# Mutating an antibody Fv against an alphaproteobacterial metal-binding protein

The target was a metal-binding protein from Alphaproteobacteria.

Target sequence: MTSPLDAKDSAAPIPEGPTVYVCVTCRKPDDAADAPRAGLLLAEATAEAARGTRVTVRQVECLANCRRSLSAAMRKKDSWTYVFGDLSTPDDAAALIDGAMLLAEAEDGLLPWRGRPDALKGGLVARVPPLVLGPIPEDFE

Starting Fv, numbered sequentially along each chain: VH: QVQLVESGGGVVQPGRSLRLSCAASGFTISNYYMHWVRQTPDRGLEWVAIIDPRYDIKFYADSVKGRFTISRDNYKNTLYLQMNSLRAEDTAVYFCARGGSAYSESPLMYYWGQGTLVTVSS VL: DIQMTQSPSTLSASVGDRVTITCRASQSVDEWLAWYQQKPGKAPKLLIYKASTLHTGVPSRFSGSGSGTEFTLTISGLQPDDFVTYYCLQYNDDLTFGQGTKVEIK

Computed backbone of the complex, before any changes:
Amino acid sequence: MTSPLDAKDSAAPIPEGPTVYVCVTCRKPDDAADAPRAGLLLAEATAEAARGTRVTVRQVECLANCRRSLSAAMRKKDSWTYVFGDLSTPDDAAALIDGAMLLAEAEDGLLPWRGRPDALKGGLVARVPPLVLGPIPEDFE
Amino acid sequence: QVQLVESGGGVVQPGRSLRLSCAASGFTISNYYMHWVRQTPDRGLEWVAIIDPRYDIKFYADSVKGRFTISRDNYKNTLYLQMNSLRAEDTAVYFCARGGSAYSESPLMYYWGQGTLVTVSS
Amino acid sequence: DIQMTQSPSTLSASVGDRVTITCRASQSVDEWLAWYQQKPGKAPKLLIYKASTLHTGVPSRFSGSGSGTEFTLTISGLQPDDFVTYYCLQYNDDLTFGQGTKVEIK
Repeated sequence: MTSPLDAKDSAAPIPEGPTVYVCVTCRKPDDAADAPRAGLLLAEATAEAARGTRVTVRQVECLANCRRSLSAAMRKKDSWTYVFGDLSTPDDAAALIDGAMLLAEAEDGLLPWRGRPDALKGGLVARVPPLVLGPIPEDFE
Repeated sequence: QVQLVESGGGVVQPGRSLRLSCAASGFTISNYYMHWVRQTPDRGLEWVAIIDPRYDIKFYADSVKGRFTISRDNYKNTLYLQMNSLRAEDTAVYFCARGGSAYSESPLMYYWGQGTLVTVSS
Repeated sequence: DIQMTQSPSTLSASVGDRVTITCRASQSVDEWLAWYQQKPGKAPKLLIYKASTLHTGVPSRFSGSGSGTEFTLTISGLQPDDFVTYYCLQYNDDLTFGQGTKVEIK
């Protein structure tokens, strides 16, 4: 008897590497209304930078941060989700991929400070805990 | 509350070794960035080493790389600095310092011990 | 490695004075700069981080500014307890202190 487990075992694989979501509707503050969307250009540059890596790049229509220049988000299963703003195209495409690789290697699901690209330090807007949050430390500094 | 107490300083000849200890209380040492920082009257403060709570990853100042090792014993809640091949320029007061938790966005130091003096002379 | 240069090395002033201490980085450290105060015989105490954010409990007469390679600590209305030594610290990636600035009573 073929069990439902056998059917689940043949399902399409879930990507193991982190996913970078790039907002394609974002504009830079100085861009003319009729200029190409800088966010789409960043998404394309980021996808090119992802070639040969395990990072998946996906386009999204809005991350609700478009008024503060270009935005992206970075996710991995059971890890903190990181949201970035103030990004530049194409210069920060490599930074997004480098950051995603750091997150992929992070056993505790936190993006390390040391070695993190500068754009992903100053540009951090927010981070969101995984659905199962571990023990909270005694204090925060 | 948070307390850091360094020990193990003393006088030692060049080329010899010394191990410093930093006993921590009021918090679980493995959850935080921990640092060693040293100070002399003429050179001021110099960062020496850090241990990252998330991966036990260690970084060192170039002046001590290859000679010093930072480590911790989570059972004893104690940070260590193993100092090998000591030189005269390693003479300093050594401070233990605590940075933020694993959830902090930076390793910035907030709490410091009182320091322990290491003198390297013949 | 990033070099941090503080100026002046020593500063003479009177109670009530406004003083400025400068810290220059050999390459950009963005906003990742802190200021520490150290009284003789004591461990350093954090005053300012992220270039301009006052640490909890620090009096408002202390302020910080700058980004990139040039940073200042300003003390408006020096008090007797402020005649001590100040250090900048960059923490963009590795960590580097400036040489220190001693503020002395004139």

All structures and binding outcomes here were predicted from computer-built interfaces, and none was measured.

## 1. VH Y110D and VL D30Y

With VH Y110D and VL D30Y introduced, the predicted verdict for binding was no real change. VH Tyr110 had rested against target Glu141, whereas aspartate found no lasting partner. VL Tyr30 packed against target Asp118, replacing an aspartate that had put negative charges side by side.

However, VL Glu31 now sat near that same target acid, and the salt bridge from VH Arg98 to target Asp139 disappeared. Gains and losses may have cancelled, and the starting design remained the baseline.

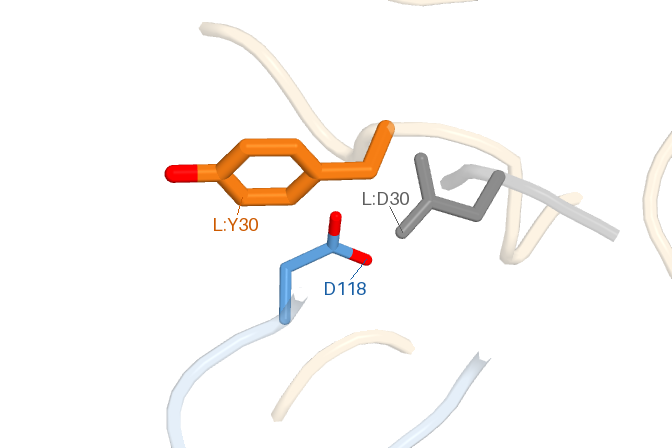
VL D30Y beside target Asp118, with the old side chain gray, the new one orange and the target blue. In every panel, a dashed line is a polar contact in that particular model; the text follows the consensus of the predictions, so the two can differ.

## 2. VH R54F, VH S104E and VL N92E

The variant carrying VH R54F, VH S104E and VL N92E was predicted to bind far less tightly than the baseline. VH Arg54 had formed a salt bridge with target Asp108, VH Ser104 had hydrogen-bonded to the backbone of target Glu141, and VL Asn92 had bonded to target Trp113, Asp118 and Lys121.

No reliable bound structure emerged. Placing glutamates near target acids could have caused repulsion, but that is only an inference.

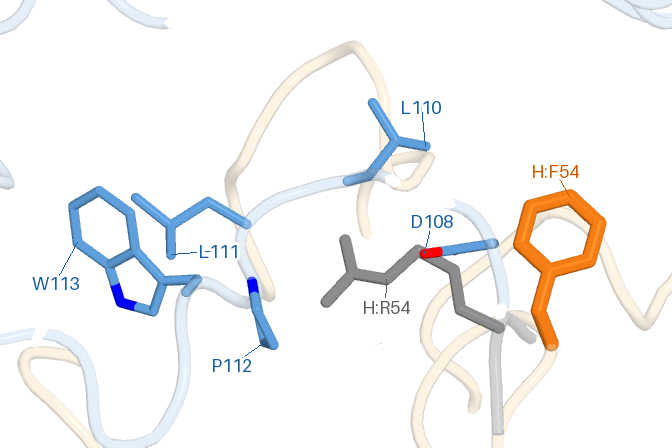
VH R54F with target Asp108, Leu110 and Pro112.

## 3. VH E105G, S106T and Y110I

Checked in silico, VH E105G, S106T and Y110I together looked like a downgrade. VH Glu105 had paired with target Arg116 and Arg127 while lying against Trp113 and Leu124. VH Ser106 had also touched target Trp113, and VH Tyr110 had contacted target Glu141.

The variant could not be placed with confidence. Glycine offers neither the charge nor the packing surface of glutamate, making E105G the likeliest cause, though it was not isolated.

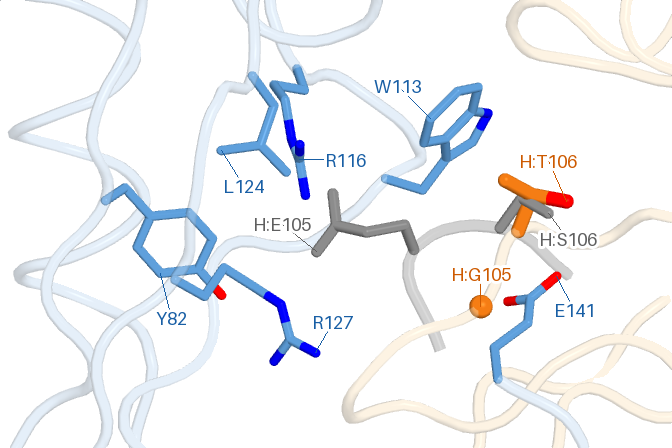
VH E105G and S106T with target Trp113, Arg116, Leu124 and Arg127.

## 4. VH R54H and S104Y

The computed outcome of VH R54H and S104Y was a loss of binding. Histidine is shorter than arginine and mostly uncharged, so it would poorly reproduce the salt bridge to target Asp108. Tyrosine may have been too bulky where serine had reached the backbone of target Glu141. The modelled complex was too uncertain to check either idea.

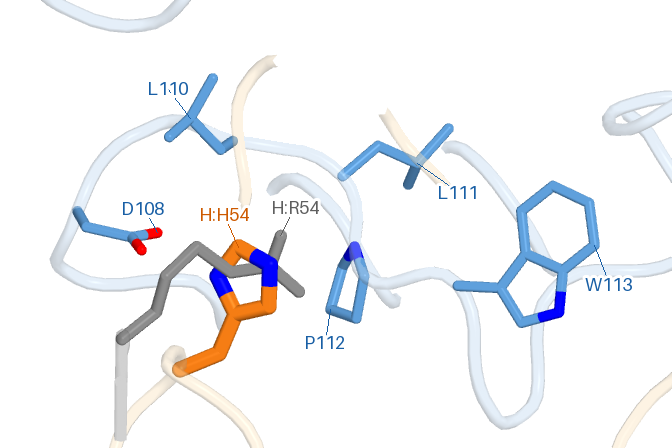
VH R54H near target Asp108, Leu110 and Pro112.

## 5. VH E105G and VL D94W

VH E105G with VL D94W was a predicted loss for binding. VL Asp94 had only grazed target Arg114, whereas removing VH Glu105 again took away the partner of target Arg116 and Arg127. That repeat strengthened the case against glycine, although without a dependable structure the bulky tryptophan could not be cleared.

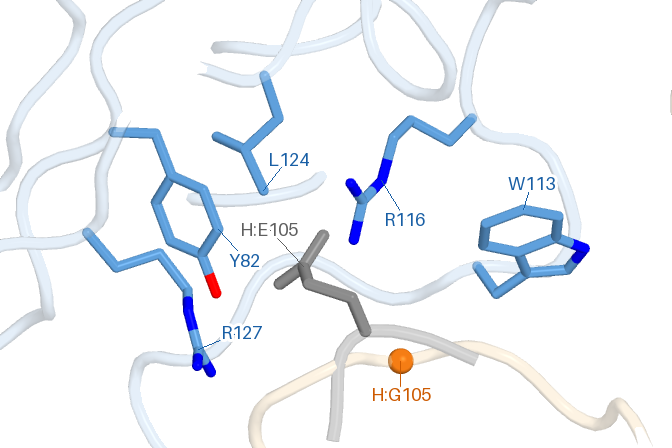
VH E105G among target Tyr82, Trp113, Arg116, Leu124 and Arg127.

## 6. VH F59V and VL D30H

The VH F59V, VL D30H variant was expected to bind about as strongly as the baseline. Valine still packed against target Arg114, suggesting that an aromatic ring was dispensable there. Histidine replaced the like-charge pairing at target Asp118 with a packing contact.

Elsewhere, VL Trp32 gained contact with target Gly122, but VH Arg98 lost target Asp139 and VH Tyr103 lost target Pro135 and Pro137. Neither mutation was kept.

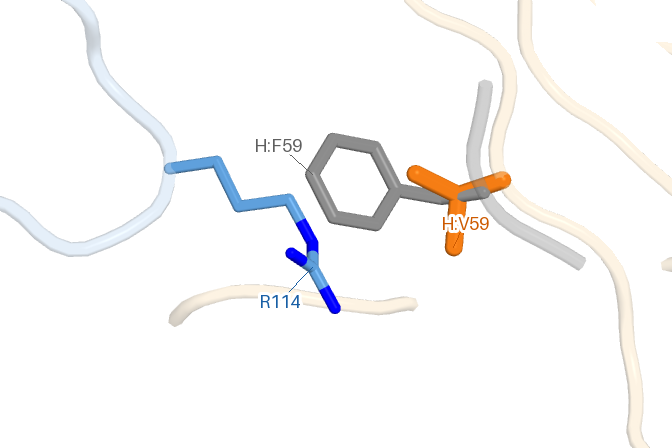
VH F59V beside target Arg114.

## 7. VH Y111N and VL N92K

When VH Y111N and VL N92K went in, the modelled verdict was essentially unchanged binding. VL Lys92 formed a salt bridge with target Asp118 in place of a hydrogen bond, and its backbone still bonded to target Trp113 and Lys121. VH Asn111 gave up the tyrosine's hydrogen bond to target Glu141, perhaps offsetting the new charge pair. The baseline stood.

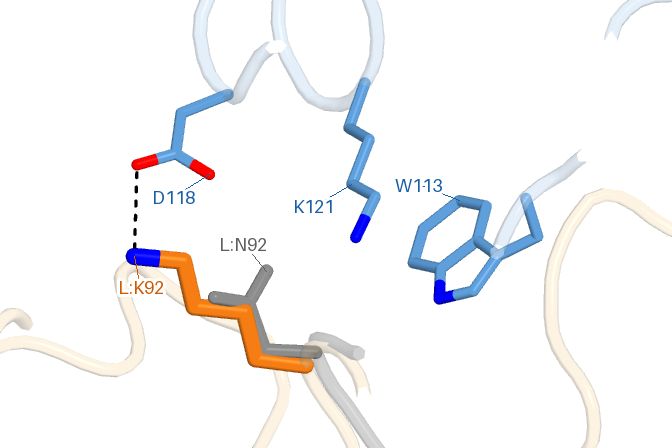
VL N92K with target Trp113, Asp118 and Lys121.

## 8. VH Y110G, VL W32Y and VL D94W

The variant with VH Y110G, VL W32Y and VL D94W was computed to bind much less tightly, and its position on the target was unresolved. VL Trp32 had lain against target Trp113 and Lys121, a surface that tyrosine's smaller ring might cover less well. Losing the VH Tyr110 contact with target Glu141, or adding bulk near target Arg114, could also have contributed.

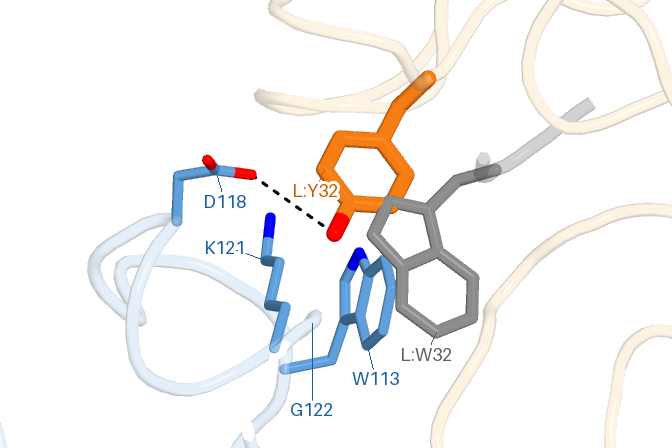
VL W32Y with target Trp113, Asp118, Lys121 and Gly122.

## 9. VH D52Y and A102P

In silico, VH D52Y with A102P looked like an upgrade. VH Asp52 had lacked a stable target contact, while tyrosine brushed target Asp108, Pro112 and Arg114. VH Pro102 kept alanine's light touch on target Leu110 and added one on Pro137.

These faint contacts did not explain the gain, particularly as VH Arg54 lost its salt bridge to target Asp108. Proline may have stiffened CDR-H3, or removing an acid near target Asp108 may have helped. Both mutations entered the baseline.

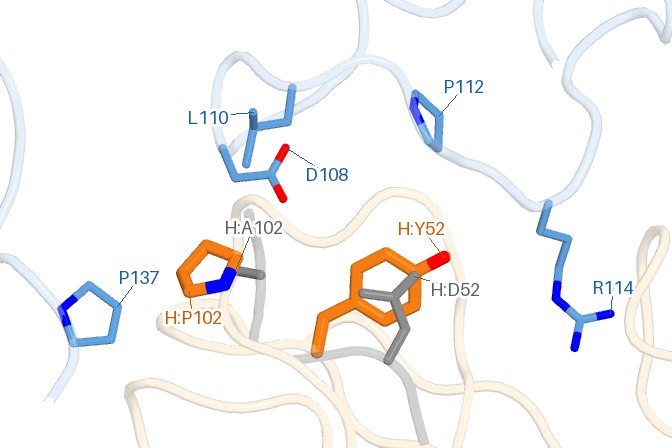
VH A102P and D52Y with target Asp108, Leu110, Pro112, Arg114 and Pro137.

## 10. VH R54F, Y55T and G100R

The predicted outcome of VH R54F, Y55T and G100R was a gain in binding. In this baseline, VH Arg54 had hydrogen-bonded to the backbone of target Pro135; phenylalanine instead packed against target Asp108 and Leu110. VH Thr55 retained contact with target Asp108 but lost tyrosine's hold on Glu107. VH Gly100 had skimmed target Glu141, and arginine made no persistent contact, though its charge might suit that acidic stretch.

Nearby, VH Pro102 settled against target Pro137, while VL Asp93 gained a salt bridge to target Lys121. All three mutations were carried forward, with the credit unassigned. R54F had also appeared in variant 2, so its companions there became the stronger suspects.

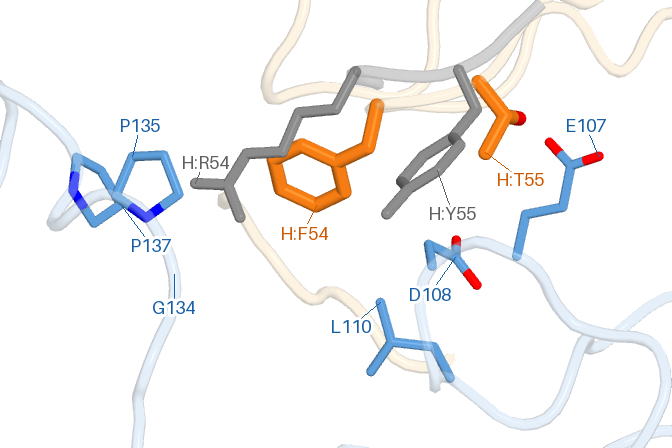
VH Y55T and R54F with target Glu107, Asp108, Leu110 and Pro135.

## 11. VH P102G, VH E105G and VL W32F

Combining VH P102G, VH E105G and VL W32F was a large predicted loss for binding, with no trustworthy complex to inspect. The mutations removed the proline against target Pro137 and the glutamate pairing with target Arg116 and Arg127, and shrank the ring against target Trp113 and Lys121. The added glycines may also have loosened CDR-H3.

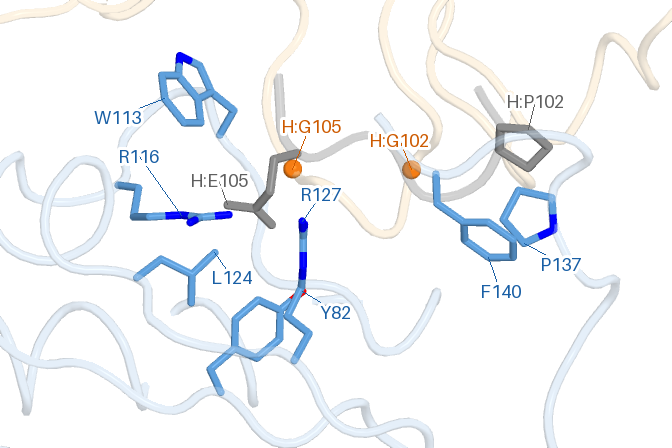
VH E105G and P102G with target Arg116, Leu124, Arg127 and Pro137.

## 12. VH F54R and S106T

The VH F54R, S106T variant was expected to bind more strongly. Restoring arginine traded packing on target Asp108 and Leu110 for a salt bridge to Asp108. Threonine preserved serine's contact with target Trp113, which gained packing from VH Glu105 and lost it from VL Tyr91.

Both were adopted. Since swaps in either direction at VH position 54 had accompanied gains, arginine alone could not be credited.

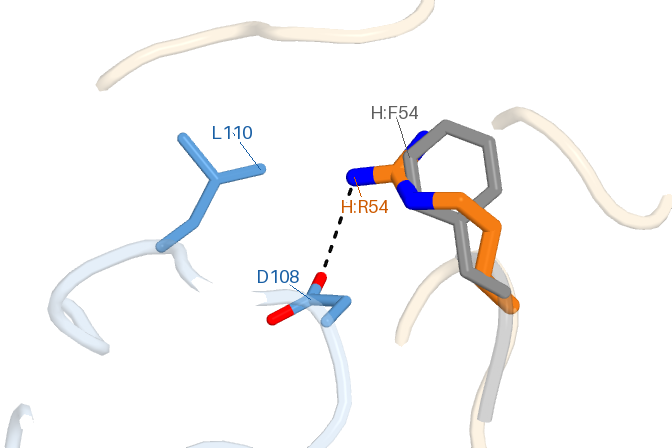
VH F54R beside target Asp108 and Leu110.

## 13. VH T55Y, S101N and E105Y

With VH T55Y, S101N and E105Y introduced, the predicted verdict was severely impaired binding. VH Tyr55 packed against target Glu107 and Asp108, which threonine had only grazed, and VH Asn101 stayed as marginal to target Glu141 as serine had been.

VH Tyr105 kept glutamate's packing partners and hydrogen-bonded to target Arg116 and the backbone of target Leu120 and Lys121. Yet the salt bridges to target Arg116 and Arg127 were gone. The likely lesson was that a well-packed neutral residue could not replace the negative charge.

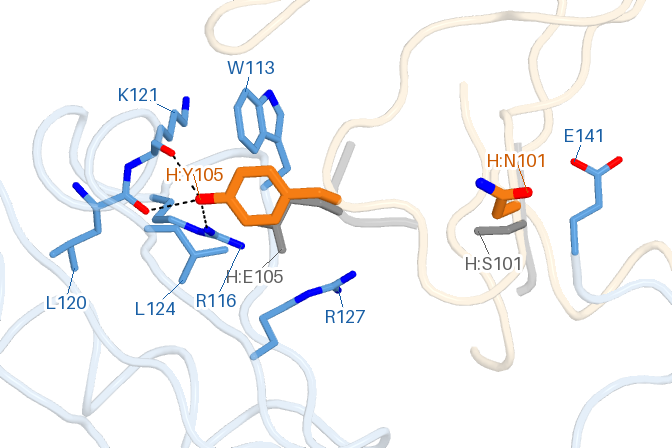
VH E105Y and S101N with target Trp113, Arg116, Arg127 and Glu141.

## 14. VH R54Q and VL D30Y

The variant bearing VH R54Q and VL D30Y was modelled as binding less tightly than the baseline. Glutamine lost the salt bridge to target Asp108 without supplying the packing that phenylalanine had, and VH Tyr52 lost a hydrogen bond to the backbone of target Arg114. VL Tyr30 again replaced the like-charge pairing with packing on target Asp118, as in the neutral variant 1, so R54Q seemed the more probable cause.

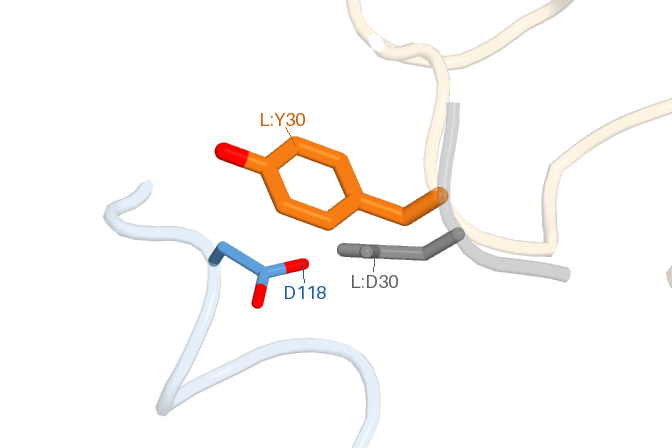
VL D30Y next to target Asp118.

## The resulting design and what the target wants

Variant 12 was the best overall, predicted to bind far better than the start, with moderate confidence in its interface. It carried VH D52Y, Y55T, G100R, A102P and S106T, with VL unchanged.

Final sequence: VH: QVQLVESGGGVVQPGRSLRLSCAASGFTISNYYMHWVRQTPDRGLEWVAIIYPRTDIKFYADSVKGRFTISRDNYKNTLYLQMNSLRAEDTAVYFCARGRSPYSETPLMYYWGQGTLVTVSS VL: DIQMTQSPSTLSASVGDRVTITCRASQSVDEWLAWYQQKPGKAPKLLIYKASTLHTGVPSRFSGSGSGTEFTLTISGLQPDDFVTYYCLQYNDDLTFGQGTKVEIK

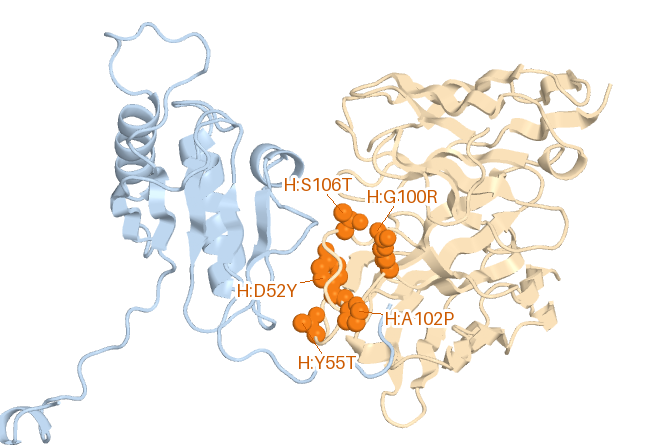
The final complex, with the target pale blue, the binder pale orange and side chains differing from the start as orange spheres.

Above all, the predictions favored glutamate at VH 105, facing target Arg116 and Arg127. Every variant replacing it fared worse, although each carried other mutations too. Around target Trp113, they favored compact VH Thr106 and Pro107 alongside the large ring of VL Trp32, supported by backbone hydrogen bonds from VL Tyr91 and Asn92. VH Tyr103 covered target Trp80, Leu110 and Leu133, and VL Asp93 paired with target Arg114 and Lys121, but neither was varied.

The models also preferred VH Tyr52 and Pro102 as a pair, and accepted arginine or phenylalanine at VH 54 to engage target Asp108. Variants removing the acid at VL 30 brought no net benefit. On the evidence of combined mutations, the predictions favored avoiding a neutral VH 105, glutamine or histidine at VH 54, acidic or bulky residues at VH 104, smaller rings at VL 32 and tryptophan at VL 94.